Client: The target is an esterase from Lactobacillaceae, possibly just one domain of it. Target sequence: MSIKEFKIPLNNNTAVTVTAYLRPKLFEGQLFPGLIICAGGSFKHLSQRENTVAALAYYARGYNVFSLHYSLIGDFTPLYPQPIYELAATLGFLRKNAVKINQNPQALAVLGFSAGGHIVSALAGTWATVRLAEETQLANKMIRPNAQLLAYPVTDLTGGWPKELAEINKISETPELINTQKLVNKTTPPTFIWNSQTDEAVPLSNTLNYVQALVKNKISFEVHTFSSGIHGTVLANELTARPQKGAADIDHHTASWFELSLQWLSQVLPADDDKKQQVDN
The binder is a minibinder of 64 residues. Starting design: MDFDDLSEEEFKKKIKAYLWTPTVEEARELLKELEKEEGNSGKNRIKRFLRKILEKYERMEDED

Predicted structure:
């Protein structure tokens, strides 16, 4: 495992940092699938349980993993659209450097937890837009996520979290970027989404209304709404359990989401050998 | 909406807000429809803007 930090320049003369967990190739021409993580943390911090522990769990399963240190409340006023541009620039940078890092440029997924789910779903609905092309100066194919995963996501900033208008306005004052279900269109990537119906921090409607938008737009998706669990369980096992939460952060049924996500990714993302087999067939 | 009467700064502000939802493909179709209509429609700035953006975008696609 090689751990590197990339400082990625943006078109607006800013930059974003990514922590990369890179796999060594075992033979010439070996390429790996990649996963970019947008952690939760209420747009005020980046959860290490999501940004590091969940990242290493995916790395152990054959992924290059990229933990995005996106801008937070206070870095910009309002915060949006800056983190969306940072995710787009990260996708572009990873594709431009794919050979150097043994990255399959056609197998880049994005995973958002909680507040990071809002950033991921915003890009998923806007990557093909004129606005993103103009603001990033990147072709749409360079910033297209090949798949999105949303873990107990915020999708609608007016949907119950945050509770106060003043907090919503710190995140976004752009009406089009408030509710990401309204951004779902025919270009939205295949989507894996899960939550717990018992989540008291982020209302269930964030997931269900987003899924309704996926259905309306005929997007391929998988959804799991579990009957138990609190907000922010991550892997829902001892590796991510908060000491102060005790058994509430451990839920063996909800923990199945991680293996389900890997099985889903294997069906959605191209394998390294698929290109060679397609050429031979 | 009559974009031809706006200052350049006002036009740029308003068009940026509009661009969050149309895809590049939808913008191509819009320009194609607008170019079928000649004369004083009040859409000349939008046509010029879309041509400029889409030409720039085509170059980006070719380079990447």
């Amino acid at each position: 495992m090689s751990i590197k930090e990339f400082k990625i320049p943006l078109n607006n003369n800013t930059a974003v940092t990514v922590t990369a967990y890179l796999r060594p190739k075992l033979f010439e021409g070996q390429l790996f699938p990649g996963l970019i993580i947008c952690a939760g943390g209420s747009f005020k911090h980046l959860s290490q349980r999501e940004n590091t522990v969940a990242a290493l769990a995916y790395y152990a399963r054959g992924y290059n993993v990229f933990s995005l240190h996106y801008s937070l409340i206070g870095d910009f006023t309002p915060l949006y659209p800056q983190p969306i541009y940072e995710l787009a620039a990260t996708l572009g940078f990873l594709r431009k450097n794919a050979v150097k890092i043994n990255q399959n440029p056609q197998a880049l997924a994005v995973l958002g937890f909680s507040a990071g789910g809002h950033i991921v779903s915003a890009l998923a609905g806007t990557w093909a837009t004129v606005r993103l092309a103009e603001e990033t100066q990147l072709a749409n194919k360079m910033i297209r996520p090949n798949a999105q995963l949303l873990a107990y996501p915020v999708t609608d900033l007016t949907g119950g979290w945050p509770k106060e208008l003043a907090e919503i306005n710190k995140i976004s004052e752009t009406p089009e970027l408030i509710n990401t279900q309204k951004l779902v269109n025919k270009t939205t990537p295949p989507t894996f989404i899960w939550n717990s119906q018992t989540d008291e921090a982020v209302p269930l409607s964030n997931t269900l209304n987003y899924v309704q938008a996926l259905v309306k737009n005929k997007i391929s998706f998988e959804v799991h709404t579990f009957s138990s669990g609190i907000h922010g369980t991550v892997l829902a096992n001892e590796l991510t359990a908060r000491p102060q939460k005790g058994a509430a952060d451990i839920d063996h049924h909800t923990a199945s989401w991680f293996e389900l996500s890997l099985q889903w990714l294997s069906q959605v993302l191209p394998a390294d050998d698929d290109k060679k087999q397609q050429v031979d067939n | 909406m009559d974009f031809d009467d706006l200052s350049e700064e006002e036009f740029k502000k308003k068009i940026k807000a509009y661009l969050w939802t149309p895809t590049v493909e939808e913008a191509r179709e819009l320009l194609k429809e607008l170019e079928k209509e000649e004369g004083n429609s009040g859409k000349n700035r939008i046509k010029r803007f879309l041509r400029k953006i889409l030409e720039k975008y085509e170059r980006m696609e070719d380079e990447d």
How does it sit on the target?

Consultant: Mostly through helix 1, the loop after it, and helix 3. Near the end of helix 1, the binder's Trp20 lies against the target's Pro81, Tyr85, Thr126, Arg131, Leu132, Glu176 and Leu177. One turn earlier, Lys16 forms a salt bridge with the target's Glu135, and its backbone hydrogen-bonds to Arg131. Binder residues Leu19, Pro22 and Val24 make backbone-to-backbone hydrogen bonds with the target's Arg131, Val130 and Ala128. On helix 3, Ile53 rests on the target's Val130 and Glu134, while Tyr57 covers Ala133, Ala139 and Asn140 and hydrogen-bonds to Asn140. Every structure and every outcome we discuss comes from a structure prediction model; no assay has measured any of it.

Client: Start near the end of helix 3. What is the expected affinity change for the Glu61→Asn mutant?

Consultant: A decrease, by prediction. In the template, Glu61 contributes a backbone hydrogen bond to the target's Lys141. With Asn61, the model no longer places this residue against the target with confidence. The mutation also removes a negative charge near a lysine, which may contribute. The starting design remains the template.

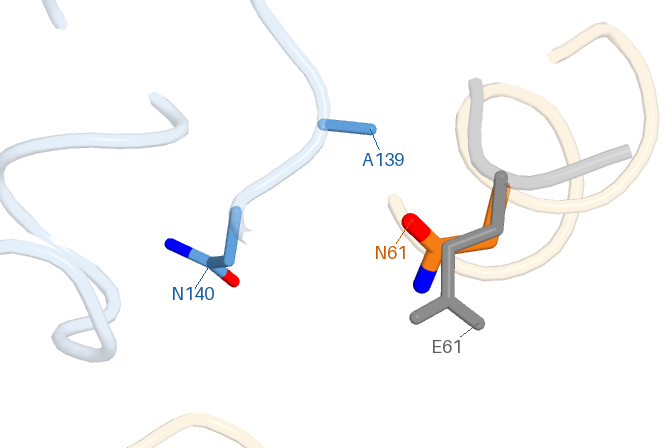
Close-up of Glu61→Asn, with the old side chain in gray, the new one in orange, and the target's Asn140 and Ala139 in blue. Each close-up shows one of several predicted models, with close polar atoms joined by dashes; the text counts only contacts that most of the models share.

Client: Now helix 1, beside Lys16. Should I prioritize Ala17→Asp when choosing which binders to make?

Consultant: Yes, prioritize it; predicted binding rises. Ala17 only grazes the target's Arg131 and Glu176. Asp17 ends up near Glu176, which is also negative and should be unfavorable on its own. The contacts therefore don't explain the gain. Ala17→Asp joins the template.

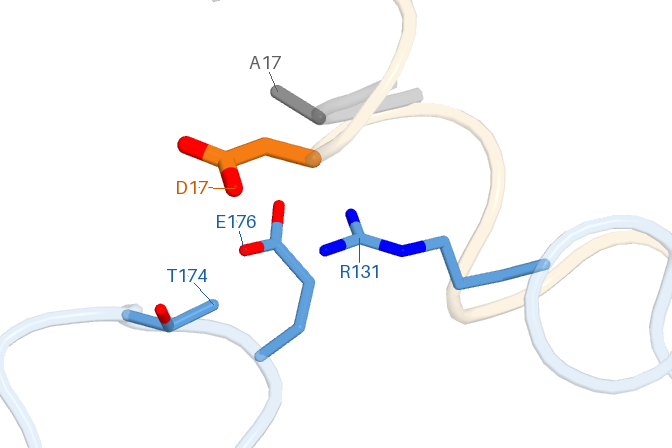
Close-up of Ala17→Asp, with the target's Arg131, Thr174 and Glu176.

Client: Next, a mutant that trims two aromatic residues, one on each main helix. Is the Trp20→Phe + Tyr57→Val variant a stronger binder?

Consultant: Yes, it is predicted to be stronger. Phe20 keeps the target's Pro81, Tyr85, Arg131, Leu132 and Leu177, gives up Thr126 and Glu176, and picks up Thr174. Val57 keeps only Ala133, losing Asn140 and the hydrogen bonds there. Elsewhere, Asp17 now touches Thr174, though Pro22 loses its backbone hydrogen bond with Val130. Smaller side chains may simply fit with less crowding, but the pair can't tell us which mutation helps. Both enter the template.

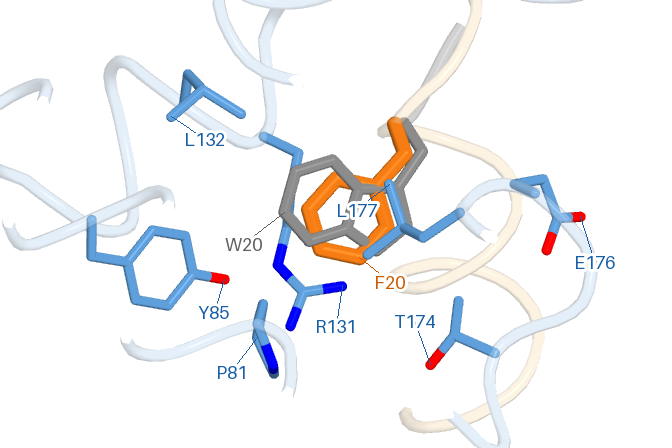
Close-up of Trp20→Phe, with the target's Pro81, Tyr85, Arg131, Leu132, Thr174, Glu176 and Leu177.

Client: Staying at that position, does Phe20→Glu improve binding, or is it a liability?

Consultant: It's a large liability in the predictions. Phe20 fills a mostly greasy patch on the target; Glu20 just brushes Arg131. Lys16 and Asp17 lose their packing on Arg131 and Thr174, and Leu19 loses its backbone hydrogen bond with Arg131. Pro22 regains its bond with Val130, which evidently doesn't compensate. The likely reason is that a charged side chain can't replace an aromatic ring among nonpolar neighbors. The template keeps Phe20.

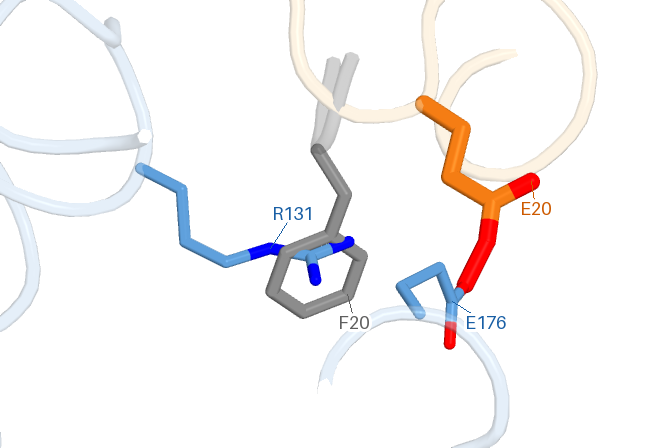
Close-up of Phe20→Glu, with the old binder laid onto the new pose and the target's Arg131 and Glu176 drawn.

Client: Two changes on helix 3, then. What is the expected affinity change for the Ile53→Glu + Glu61→Phe variant?

Consultant: A large decrease, as modelled. Ile53 sits on the target's Val130 and Glu134, while Glu61 lightly touches Ala139, Asn140 and Lys141. In the mutant, neither new residue has a reliable placement. Glu53 would bring a negative charge toward Glu134, a plausible problem, but the two mutations aren't separated. The template is unchanged.

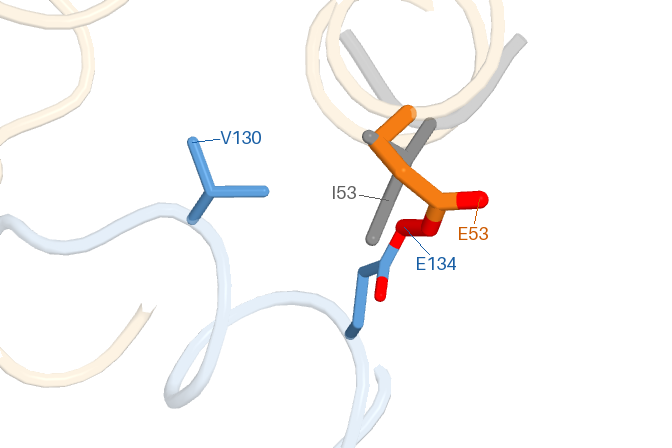
Close-up of Ile53→Glu, with the target's Val130 and Glu134.

Client: In the loop after helix 1, should I prioritize Pro22→Ile when choosing which binders to make?

Consultant: No particular reason; predicted binding is about unchanged. Pro22 makes only light contact with the target's Thr129 and Val130. Ile22 restores a backbone-to-backbone hydrogen bond with Val130, yet the design gains nothing clear, so that bond seems to matter little here. Pro22 stays in the template.

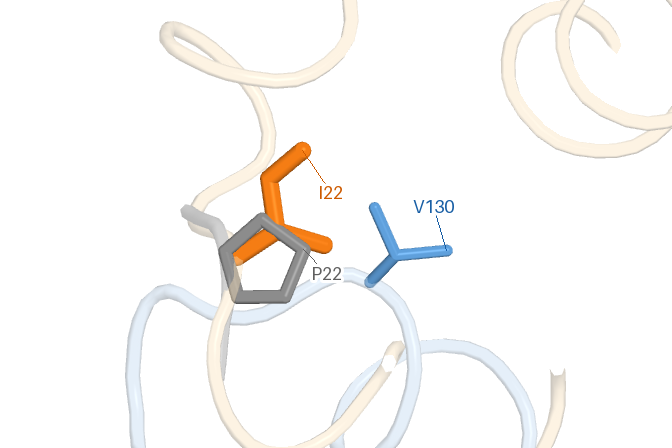
Close-up of Pro22→Ile, with the target's Val130.

Client: Is the Phe20→Arg + Ala27→Asp variant a stronger binder?

Consultant: No, it's predicted to be a much weaker one. Phe20 has its broad nonpolar contacts to lose, whereas Ala27, on helix 2, merely skims the target's Val130. Neither replacement is placed with confidence. Arg20 would put a positive charge near the target's Arg131, which may be part of the trouble, though Ala27→Asp could contribute too. Neither mutation is kept.

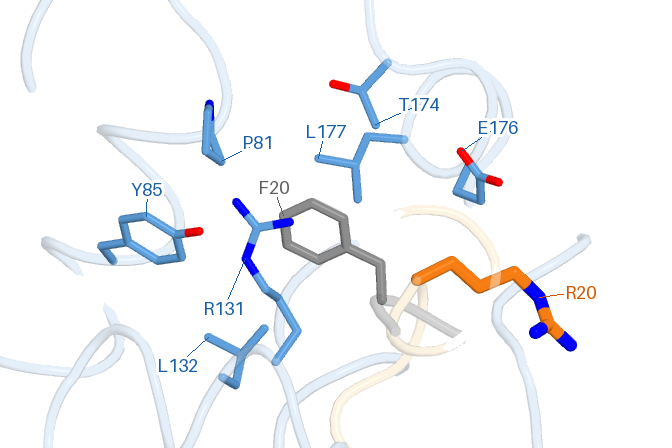
Close-up of Phe20→Arg, with the variant laid onto the earlier design's pose and the target's Pro81, Tyr85, Arg131, Leu132, Thr174, Glu176 and Leu177 drawn.

Client: Does Lys16→Glu + Ile53→Arg improve binding, or is it a liability?

Consultant: A serious liability, according to the model. Glu16 keeps the backbone hydrogen bond to the target's Arg131 but loses the side-chain packing there. Arg53 still covers Val130 and Glu134 and even forms a salt bridge with Glu134, but it also sits near the positive Arg131. Meanwhile, Lys56 loses its own salt bridge with Glu134, and Leu19 its backbone bond with Arg131. The new charges probably disturb more than they add; which mutation does more harm is unknown. The template stands.

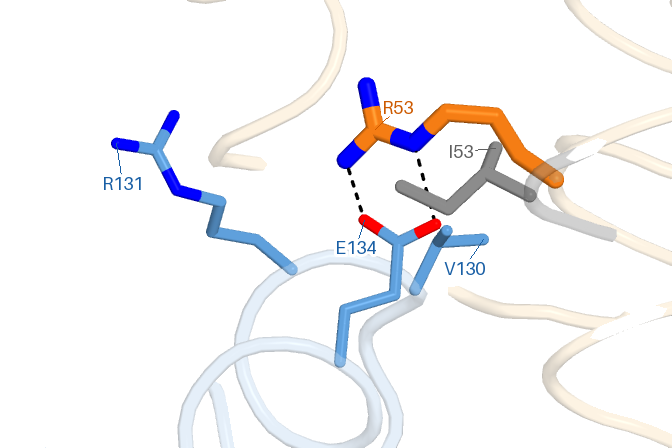
Close-up of Ile53→Arg, with the target's Val130, Arg131 and Glu134.

Client: At the very last residue, what is the expected affinity change for the Asp64→Trp mutant?

Consultant: None to speak of in the predictions. Asp64 lies loosely by the target's Ala139, Lys141 and Met142. Trp64 settles more firmly on Lys141 and Met142, but the extra surface brings no clear benefit, perhaps because this is the chain's end. Asp64 stays.

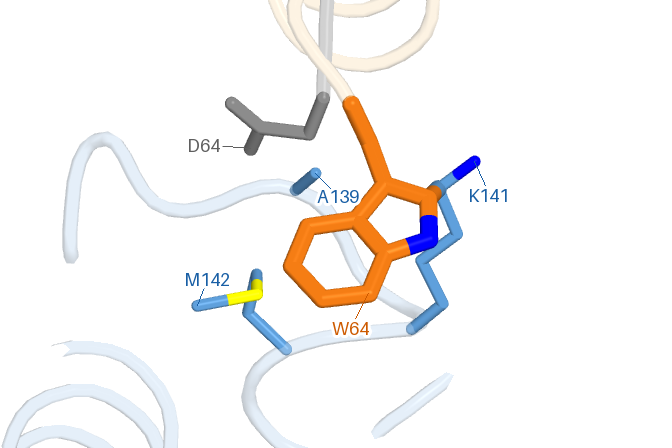
Close-up of Asp64→Trp, with the target's Ala139, Lys141 and Met142.

Client: Back on helix 3, should I prioritize Lys56→Arg when choosing which binders to make?

Consultant: No particular reason; binding is predicted to be about the same. Lys56 has a salt bridge with the target's Glu134, and Arg56 makes the same one. Preserving the positive charge probably preserves the interaction. The template keeps Lys56.

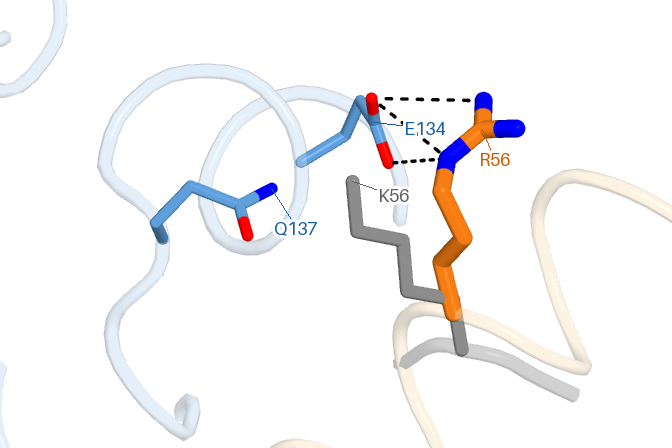
Close-up of Lys56→Arg, with the target's Glu134 and Gln137.

Client: The same swap on helix 1: is the Lys16→Arg variant a stronger binder?

Consultant: No, it's expected to bind about as well. Both residues pack against the target's Arg131 and make the backbone hydrogen bond to it. Arg16 adds a salt bridge with Glu135 but also sits near the positive charge of Arg131, and those effects may offset each other. Lys16 stays in the template.

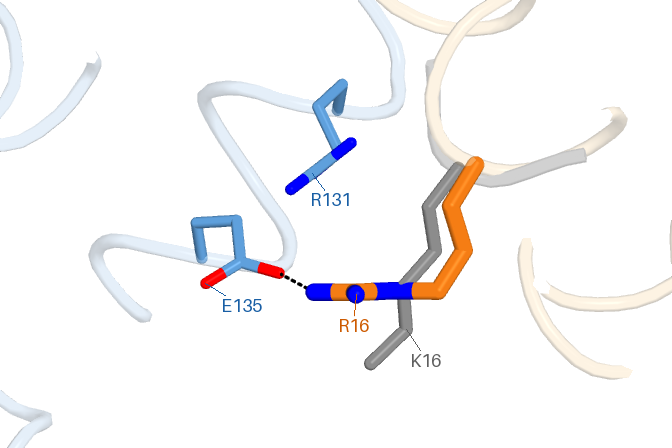
Close-up of Lys16→Arg, with the target's Arg131 and Glu135.

Client: I'd like to revisit Glu61→Asn, now on the current template. Does it improve binding, or is it a liability?

Consultant: Here it improves predicted binding, the reverse of its result on the starting design. Glu61 has only loose contacts in this template. Asn61 packs against the target's Ala139 and Asn140, and its side chain hydrogen-bonds to Asn140, including that residue's backbone. Tyr57 used to occupy Asn140, so its replacement by Val may have made room for Asn61. Glu61→Asn joins the template.

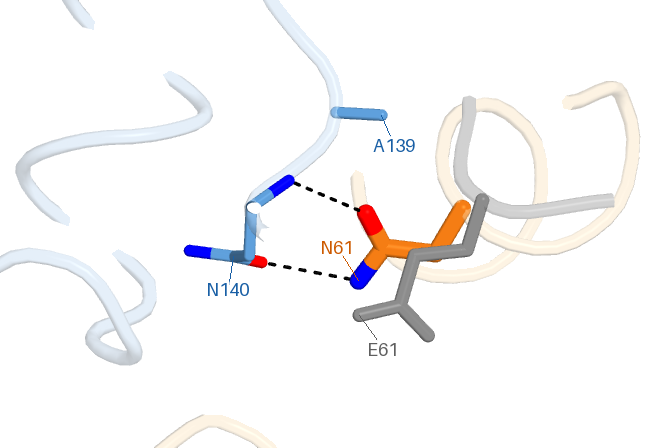
Close-up of Glu61→Asn on the updated template, with the target's Ala139 and Asn140.

Client: What is the expected affinity change for the Glu26→Asp + Met60→Ile variant?

Consultant: None to speak of, by prediction. Residue 26, on helix 2, has no steady target contact with either side chain. On helix 3, Met60 covers the target's Ala133 and Gln137, while Ile60 covers Gln137 and Leu138. Asn61 loses its packing on Asn140. One nonpolar side chain probably stands in for another at position 60. Neither mutation is carried forward.

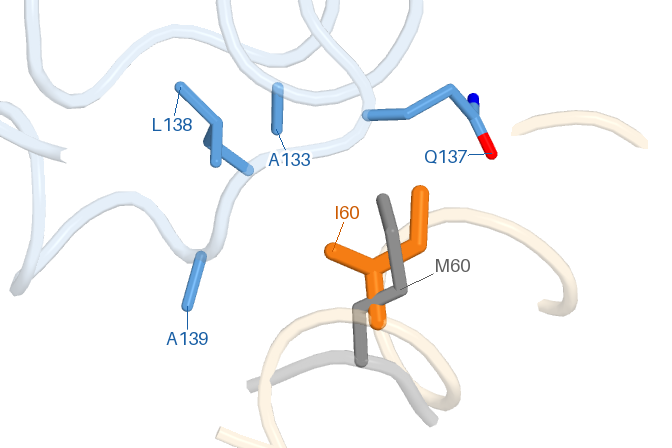
Close-up of Met60→Ile, with the target's Ala133, Gln137, Leu138 and Ala139.

Client: Should I prioritize Phe20→Ala + Asn61→His when choosing which binders to make?

Consultant: No, deprioritize it; predicted binding falls sharply. Phe20 holds the nonpolar patch and Asn61 holds the target's Asn140, yet neither replacement gets a dependable placement. Ala20 is probably too small to fill the space left by the ring, but His61 may share the blame. The template keeps Phe20 and Asn61.

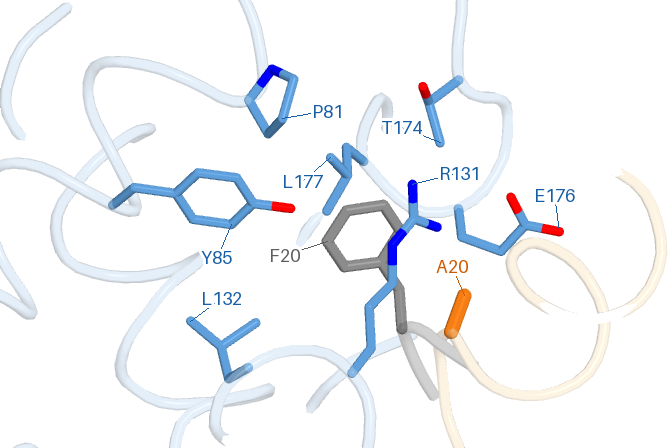
Close-up of Phe20→Ala, with the target's Pro81, Tyr85, Arg131, Leu132, Thr174, Glu176 and Leu177.

Client: Is the Lys14→Tyr + Lys16→Trp variant a stronger binder?

Consultant: No, it's a weaker binder in the predictions. Residue 14 has no steady target contact before or after. Trp16 spreads over the target's Arg131, Glu134 and Glu135 and hydrogen-bonds to Glu135, but the salt bridge Lys16 makes there is gone. Leu19 also loses its backbone hydrogen bond with Arg131. Losing the positive charge is a likely cause, though this pair alone can't settle it. The template is unchanged.

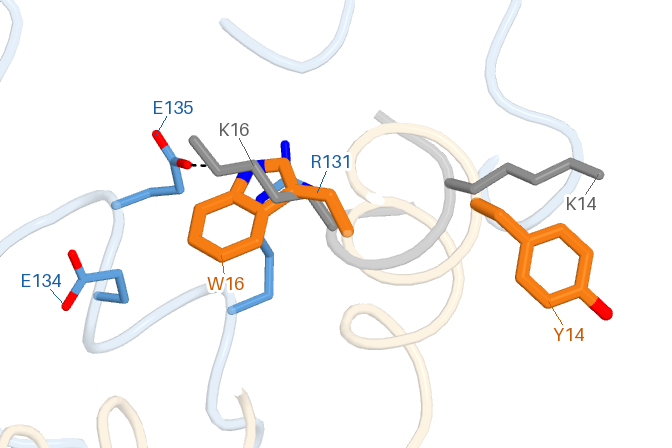
Close-up of Lys16→Trp and Lys14→Tyr, with the target's Arg131, Glu134 and Glu135.

Client: Then take Lys16→Trp alone. Does it improve binding, or is it a liability?

Consultant: It's a liability, again only by prediction. Trp16 keeps the backbone hydrogen bond to the target's Arg131, packs on Arg131 and Glu134, and hydrogen-bonds to Glu135. It still lacks the salt bridge, and Val57 loses its contact with Glu134. So Lys16→Trp is harmful without Lys14→Tyr, which fits a need for positive charge here. Lys16 stays.

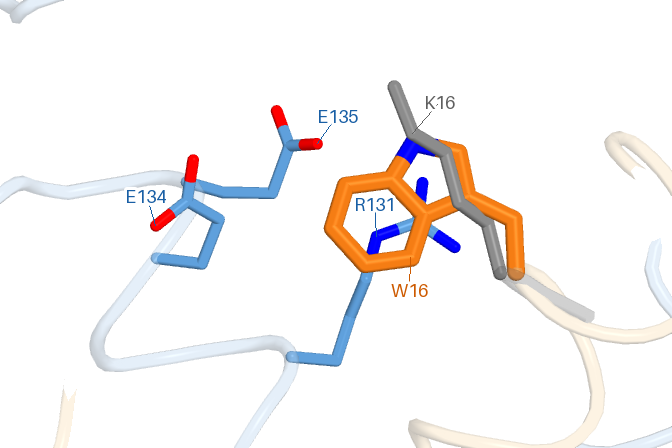
Close-up of Lys16→Trp alone, with the target's Arg131, Glu134 and Glu135.

Client: Which design is the overall best, then?

Consultant: The template that carries Ala17→Asp, Trp20→Phe, Tyr57→Val and Glu61→Asn. It is predicted to bind far better than the starting design, with a confidently modelled interface.
Final design: MDFDDLSEEEFKKKIKDYLFTPTVEEARELLKELEKEEGNSGKNRIKRFLRKILEKVERMNDED

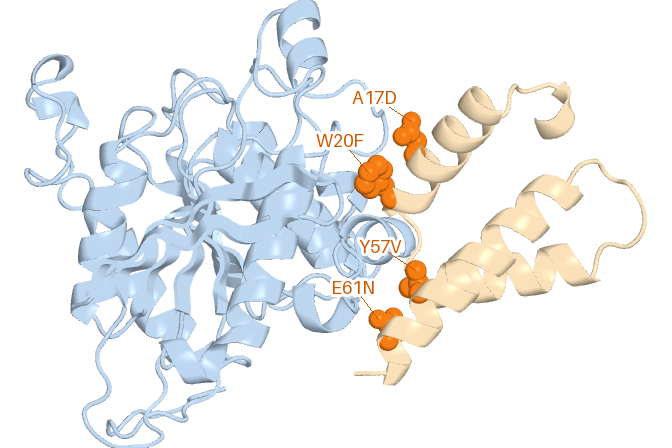
The whole final complex, with the target in pale blue, the binder in pale orange, and the side chains that differ from the start as orange spheres.

Client: What does this target want from a binder?

Consultant: The predictions favor an aromatic residue at binder position 20, set among the target's Pro81, Tyr85, Leu132 and Leu177. Glu fails there on its own; Arg and Ala fail in pairs, so their share is less certain. Position 53 appears to want a nonpolar side chain such as Ile over Val130, since Glu and Arg both appear in much weaker mutants, though always with a second mutation.

Position 16 favors a positive charge facing Glu135: Lys and Arg are equivalent, while Trp costs predicted affinity. Position 56 accepts either Lys or Arg opposite Glu134. Asn at 61 suits the target's Asn140, but only in the later template, so its value depends on its surroundings. Asp at 17 helps for reasons the contacts don't reveal.

Positions 22 and 64 tolerate change, and 60 seems to accept Met or Ile. Above all, avoid putting charge into the nonpolar patch under residue 20, and don't assume that a bigger side chain or an extra contact means tighter predicted binding.